The starting design was a 64-residue minibinder modelled against a sulfatase-modifying factor enzyme-like domain-containing protein from Micrococcales, possibly just one domain of it. Every structure and binding verdict here came from computation, not experiment.

Target sequence: MQSYLHLDSNALSAAESLRPAYTRGADGRTVTWDPTADGYRLPTEAEWEYACRAGTTSPTYGPLEDIAWTSLDHLAGPQPVGQKKANPWGLHDTLGNVWEWCWDYADPARYGDYRTLRGGGWADEPWSVRASVRRGSAPDAVLEDVGLRMARGPVGTDGEAQGWSHEADRERAGLRGPLPVGWTPLREIAR

Starting binder: GKSNLIVINAAPNDDDDDDDIEEDIKKIVKAIRELEDKVDDGEDFASVIVKTKNGIYAIAVKRR

Backbone model:
């Protein structure tokens, strides 16, 4: 069975004669991003949330039953994109259906090389399907409720932050006991 | 800034293999160029759904 996405960012970059954004090391695990490349890439977490909200400020850009595939739909798997109502920019399924990879580390102080997942999936309860919710997973994990979307274009000038902050990470590390990966503490979510 | 943000979401297609993936790429690139023309003409964003036998692609272009 094919993976969730057939499309390779490097193949799409080559089709437009763009320089690829990523270089994979010989160990098959190390991936380097060249932010000067013009090819297709994973969004940063900031880019993802910016596109998801599309100018809206509420936790969701509409009633969840209209915009997202969630546990309320009682599904056995992901659904074809574009069936639910789009956000104001015409993007579909940014909330629900599958969690989406972002380039940013989820919690490097606690979970090392785990990358961020955003948006929630087809099996998640409504409280996990909000624009601000963050999850993390190992970058080599293959999960039936995880996919990706690609971006191209300039990244913001706050590349060191990239939806994650060294200062916020140090504050989180000062909390007693480990925080679960994938769910931000309620005070982070309520922001 | 003249650079646009381009976002592509794709759904899996369980009933097929990788035949015609190059055709899908051609359709996606054509759609992106058409959306970029709309944004260049003054729209803040444009979007389209591209359905193929290999998958469904939701594409948006946003002017930055």
């Amino acid at each position: 069975m094919q993976s969730y996405l057939h499309l390779d960012s490097n193949a799409l970059s080559a089709a437009e004669s763009l320089r690829p954004a990523y270089t994979r090391g010989a160990d098959g695990r190390t991936v380097t991003w060249d932010p000067t490349a013009d090819g297709y890439r994973l969004p940063t977490e900031a880019e993802w949330e910016y596109a998801c909200r599309a100018g809206t400020t509420s936790p969701t850009y509409g009633p969840l039953e209209d915009i997202a595939w969630t546990s309320l739909d009682h599904l056995a798997g992901p659904q074809p994109v574009g069936q639910k109502k789009a956000n104001p920019w015409g993007l579909h399924d940014t909330l629900g259906n599958v969690w989406e990879w972002c380039w940013d580390y989820a919690d490097p102080a606690r979970y090392g090389d785990y990358r961020t997942l955003r948006g929630g999936g087809w099996a998640d309860e409504p409280w996990s399907v909000r624009a601000s919710v963050r999850r993390g997973s190992a970058p080599d994990a293959v999960l039936e409720d995880v996919g990706l979307r690609m971006a191209r274009g300039p990244v913001g000038t706050d590349g060191e932050a990239q939806g994650w902050s060294h200062e916020a990470d140090r504050e989180r590390a000062g909390l007693r006991g480990p925080l679960p990966v994938g769910w931000t503490p309620l005070r982070e979510i309520a922001r | 800034g003249k650079s646009n943000l381009i976002v592509i979401n794709a759904a899996p297609n369980d009933d097929d293999d990788d035949d015609d993936i190059e055709e899908d790429i051609k359709k996606i690139v054509k759609a992106i160029r058409e959306l970029e023309d709309k944004v260049d003409d003054g729209e803040d964003f444009a979007s389209v759904i591209v359905k193929t036998k290999n998958g469904i692609y939701a594409i948006a272009v946003k002017r930055r």

The binder's first strand paired with a target strand, Ile6 and Ile8 making backbone hydrogen bonds to target Arg152 and Met150. Its helix lay against target Ala11, Leu12, Glu16 and Tyr40, while its other strands covered target loops around Val81 and Trp89.

## Design 1: positions 13 and 54

Leucine in place of Asn13 and histidine in place of Asn54 were predicted to be tolerated, ranking about level with the start. Neither loop position held a steady target contact afterwards, and only Asn54 had grazed the target before, at His6. Binder Ala11 lost its packing against target Pro80 and Val81. The start remained the best design so far.

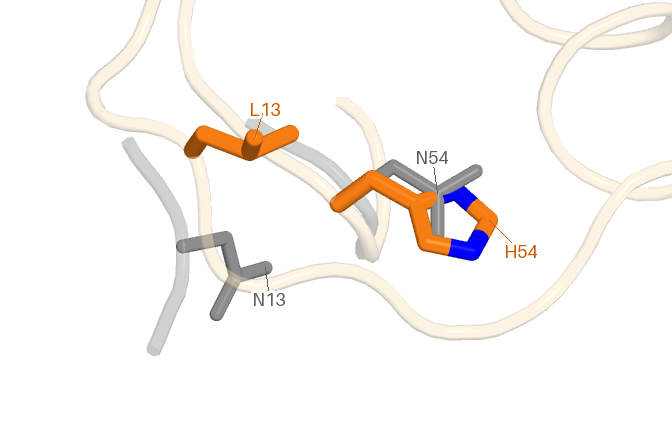
Leu13 and His54 are shown with old side chains gray and new ones orange; target residues, blue in the close-ups, are too distant to appear here. Each close-up shows one of several predicted models, with close polar atoms joined by dashes; only those that persist from model to model count as bonds in the text.

## Design 2: positions 47 and 64

Isoleucine in place of Ser47, with valine in place of Arg64, was predicted to be damaging. No reliable binding pose emerged, and both were dropped. Strand residue Ser47 had rested on target Gly90, where isoleucine may be too bulky. Terminal Arg64 had formed a salt bridge with target Glu47 and a hydrogen bond to the target's Pro154 backbone, neither possible for a valine side chain.

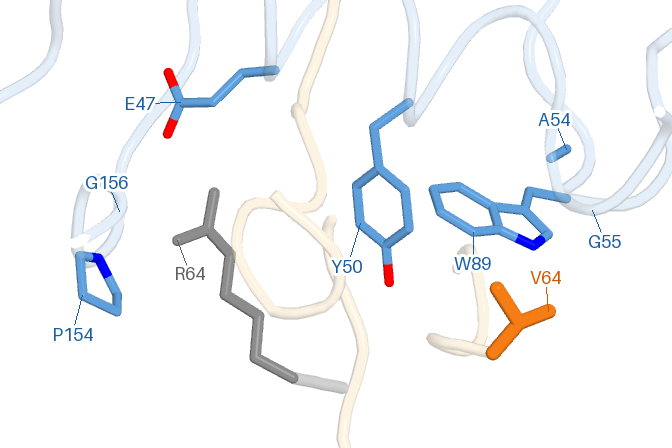
Valine in place of Arg64 is overlaid on the earlier pose near target Glu47 and Pro154.

## Design 3: positions 6 and 11

Valine in place of Ile6 and aspartate in place of Ala11 were predicted to be highly advantageous, giving the best design so far. Val6 kept the backbone hydrogen bond and packing with target Arg152, and loop residue Asp11 still lay against target Pro80 and Val81. These unchanged contacts did not explain the gain. Both swaps were carried forward.

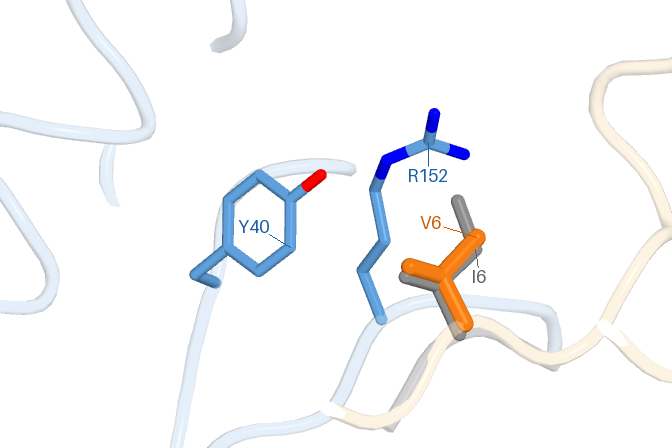
Valine in place of Ile6 appears with target Tyr40 and Arg152.

## Design 4: positions 25 and 36

The helix received valine in place of Ile25 and asparagine in place of Glu36, a pair predicted to be severely damaging. The binder could not be placed reliably, and both were discarded. Valine may have reached target Ala11 less well than isoleucine had, and neutral asparagine could not reproduce Glu36's salt bridge with target Arg152.

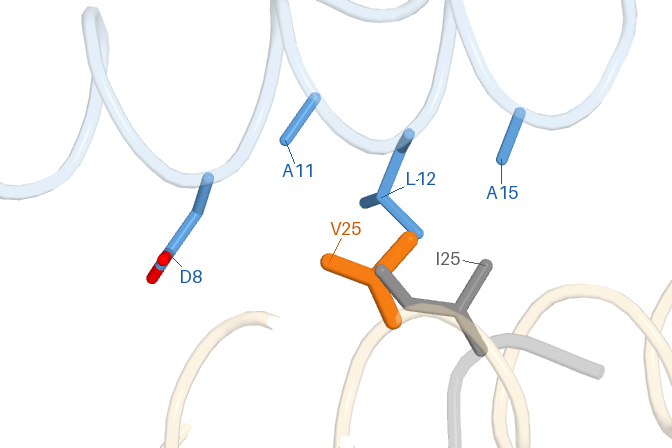
Valine in place of Ile25 appears with target Ala11, Leu12 and Ala15.

## Design 5: positions 9 and 10

Histidine in place of Asn9 and leucine in place of Ala10 were predicted to be damaging. His9, on the first strand, kept asparagine's packing against target Arg149, reached target Val81 and hydrogen-bonded to the target's Leu148 backbone. Leu10 lay against that same leucine, whereas alanine had only brushed target Val81. The added contacts left the decline unexplained, and neither swap was kept.

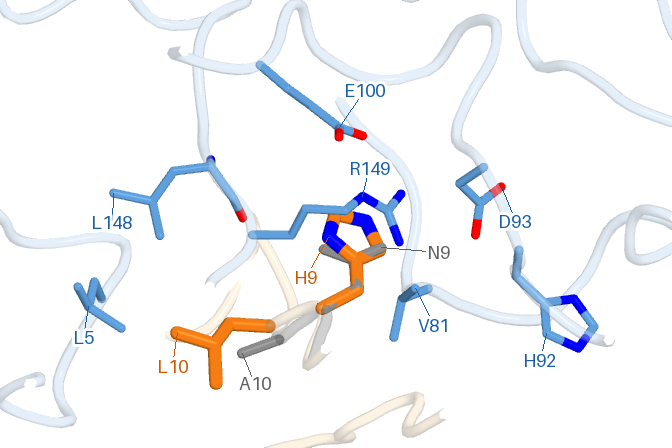
His9 and Leu10 appear with target Val81, Leu148 and Arg149.

## Design 6: positions 5 and 8

Next came phenylalanine in place of Leu5 and glutamate in place of Ile8, predicted to be severely damaging and not retained. The pose became uncertain. On the first strand, Leu5 had contacted target Tyr50, and Ile8 target Tyr40. A larger ring may have crowded the first site, or a partly buried charge may have disrupted the second.

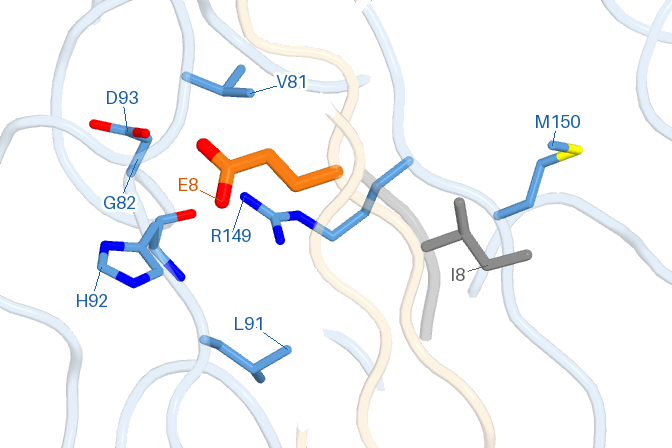
Glutamate in place of Ile8 is overlaid on the earlier pose near target Arg149 and Met150.

## Design 7: positions 6 and 62

Glutamine in place of Val6, alongside glycine in place of Lys62, was predicted to be highly damaging. With no dependable pose, both were set aside. Glutamine favors strands less than valine does, which perhaps weakened the pairing with target Arg152. Glycine removed the third-strand side chain that had lain against target Trp89.

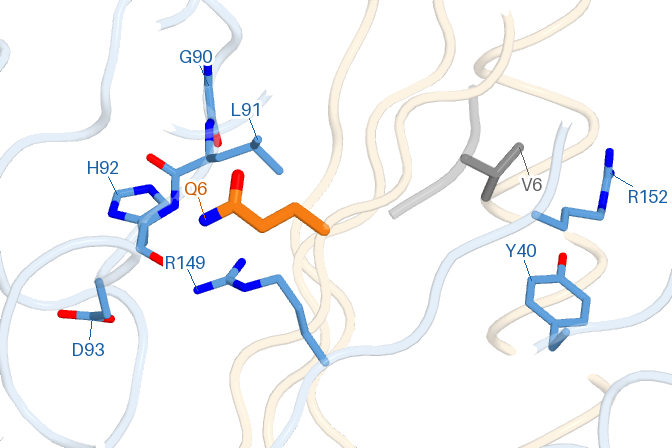
Glutamine in place of Val6 is overlaid on the earlier pose near target Tyr40 and Arg152.

## Design 8: positions 5 and 64

Alanine in place of Leu5 and lysine in place of Arg64 were predicted to be severely damaging. The binding mode was unresolved, and neither stayed. Lysine preserved the charge that had paired with target Glu47, while alanine removed most of the side chain touching target Tyr50. Lost packing seemed the likelier cause, though it was not tested alone.

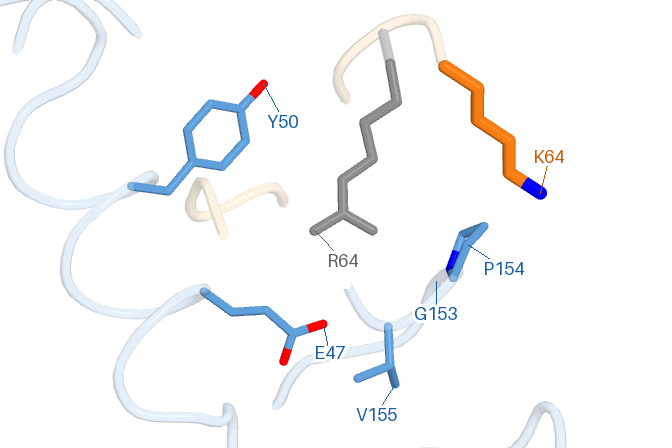
Lysine in place of Arg64 is overlaid on the earlier pose near target Glu47 and Pro154.

## Design 9: positions 3 and 32

Phenylalanine in place of Ser3 and tyrosine in place of Ile32 made a design predicted to be highly damaging. It lacked a credible pose and was dropped. Loop residue Ser3 had only skimmed target Pro154, whereas helical Ile32 had pressed against target Tyr40, possibly leaving too little room for a ring.

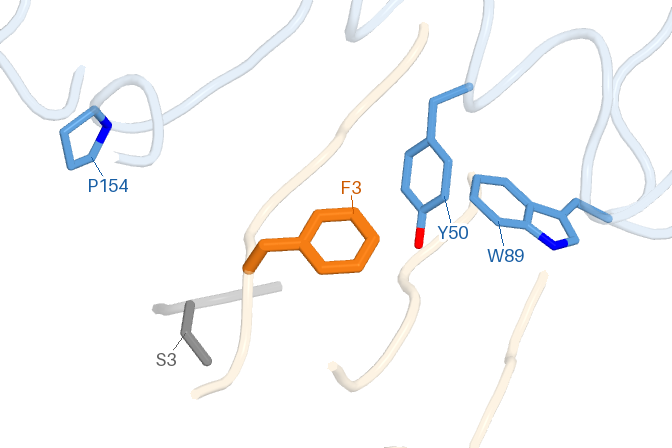
Phenylalanine in place of Ser3 appears with target Tyr50, Trp89 and Pro154.

## Design 10: positions 5 and 29

Isoleucine in place of Leu5, with arginine in place of Val29, was predicted to be severely damaging. No trustworthy pose resulted, and both were discarded. Isoleucine's different branching may have fitted target Tyr50 poorly. Helical Val29 had touched target Glu16, and although arginine offered an opposite charge, it also brought considerable bulk.

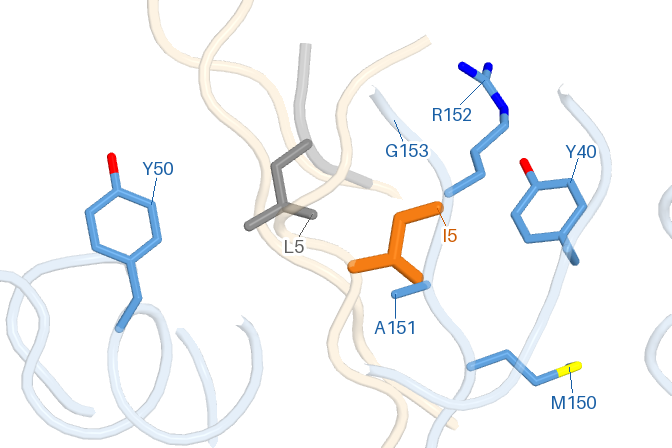
Isoleucine in place of Leu5 is overlaid on the earlier pose near target Tyr50 and Arg152.

## Design 11: positions 6 and 11

Asparagine in place of Val6 and alanine in place of Asp11 were predicted to be highly damaging. The pose was doubtful, and neither was kept. Alanine had already sat against target Pro80 and Val81 in the start, so suspicion fell on asparagine, a poor strand former, opposite target Arg152.

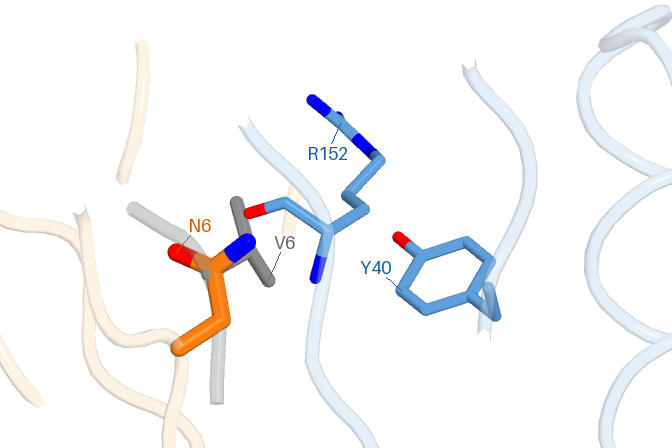
Asparagine in place of Val6 is overlaid on the earlier pose near target Tyr40 and Arg152.

## Design 12: positions 9 and 62

Phenylalanine in place of Asn9, plus histidine in place of Lys62, was predicted to be severely damaging. Placement was again unreliable, and both were dropped. As in design 5, a ring may have fitted poorly beside target Arg149. Histidine also lacked the long, flexible chain that lysine had laid against target Trp89.

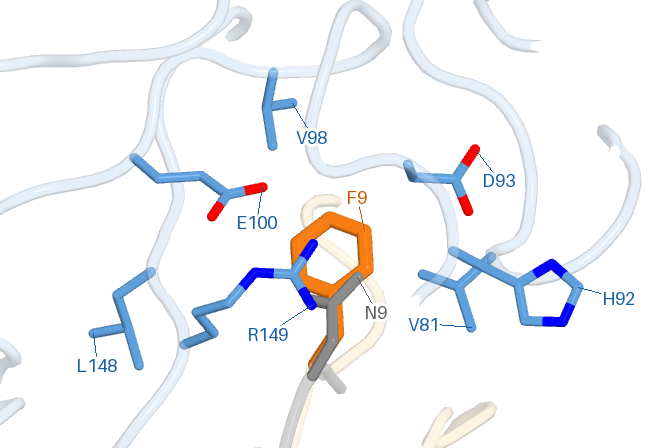
Phenylalanine in place of Asn9 appears with target Val81, Leu148 and Arg149.

## Design 13: positions 32 and 58

Valine in place of Ile32 and serine in place of Ala58 were predicted to be advantageous, and this became the best design so far. Val32 only grazed target Glu16, Tyr40 and Arg152, while binder Ile28 gained packing against target Leu12. Third-strand Ser58 lightly touched target Gly90, Leu91 and His92, where alanine had made no steady contact. The helix may have settled better, though neither swap could be credited alone.

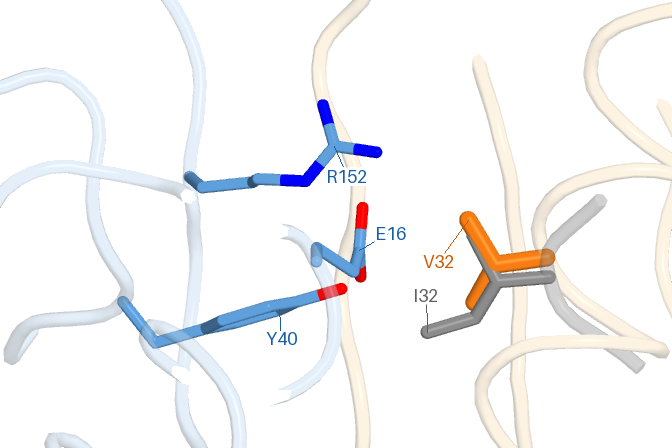
Valine in place of Ile32 appears with target Glu16, Tyr40 and Arg152.

## Design 14: positions 36 and 57

Methionine in place of Glu36 and glutamine in place of Tyr57 were predicted to be highly damaging. No convincing pose remained, and neither was retained. Methionine removed a like-charge pairing with target Glu16, but also the salt bridge to target Arg152. Glutamine gave up the third-strand ring that had covered target Leu7.

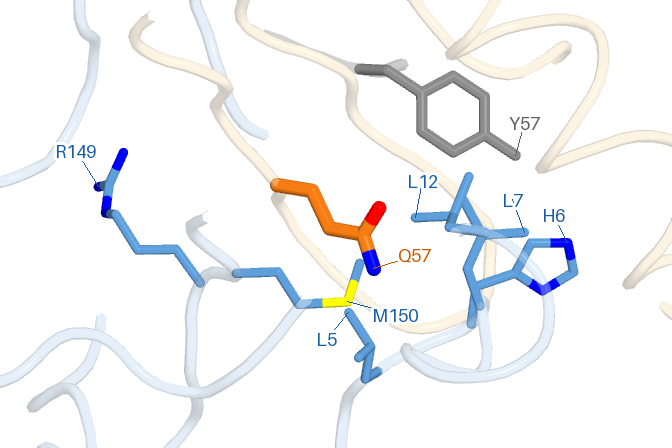
Glutamine in place of Tyr57 is overlaid on the earlier pose near target Leu7 and Leu12.

## Design 15: positions 45 and 64

Proline in place of Phe45 and glutamine in place of Arg64 were predicted to be advantageous, and both were kept. Loop residue Pro45 lost target Pro88 but held target Trp89, which binder Leu5 now also reached. Gln64 retained the hydrogen bond to the target's Pro154 backbone, shedding salt bridges to target Glu47 and Asp158 and a nearby like charge, target Arg41. Those bridges therefore seemed dispensable.

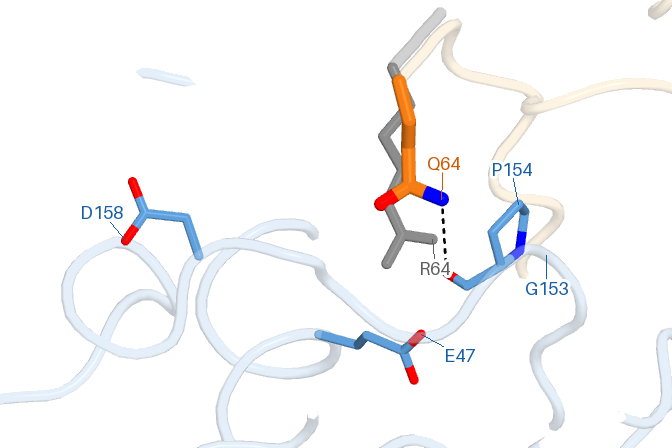
Glutamine in place of Arg64 appears with target Glu47, Pro154 and Asp158.

## What the predictions favored

Design 15 was the best overall, predicted to be far better than the start, with a confidently modelled interface. It carried Val6, Asp11, Val32, Pro45, Ser58 and Gln64.

Final binder: GKSNLVVINADPNDDDDDDDIEEDIKKIVKAVRELEDKVDDGEDPASVIVKTKNGIYSIAVKRQ

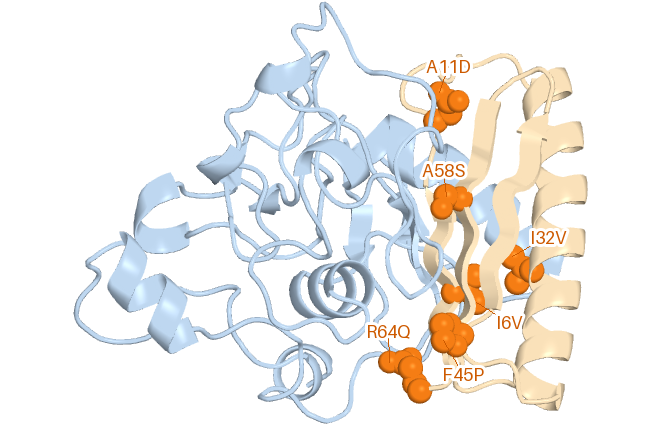
The final complex shows the target in pale blue, the binder in pale orange and the changed side chains as orange spheres.

Because swaps came in pairs, single-position preferences remained inferences. The predictions favored a first strand paired with target Leu148, Met150 and Arg152, with leucine at binder position 5 against target Tyr50 and Trp89, and branched hydrophobic residues at 6 to 8. On the binder's helix, they favored aliphatic side chains at 25, 28 and 29, a compact one at 32, and glutamate at 36 facing target Arg152.

Small serines at binder positions 47 and 58 suited the target's Trp89 and His92 backbones, with Pro45 and Lys62 against target Trp89 and a hydrogen-bond donor at 64 for target Pro154. The predictions argued against polar residues at binder positions 6 and 8, rings at 9 and 32, and giving up Leu5, Glu36 or Lys62.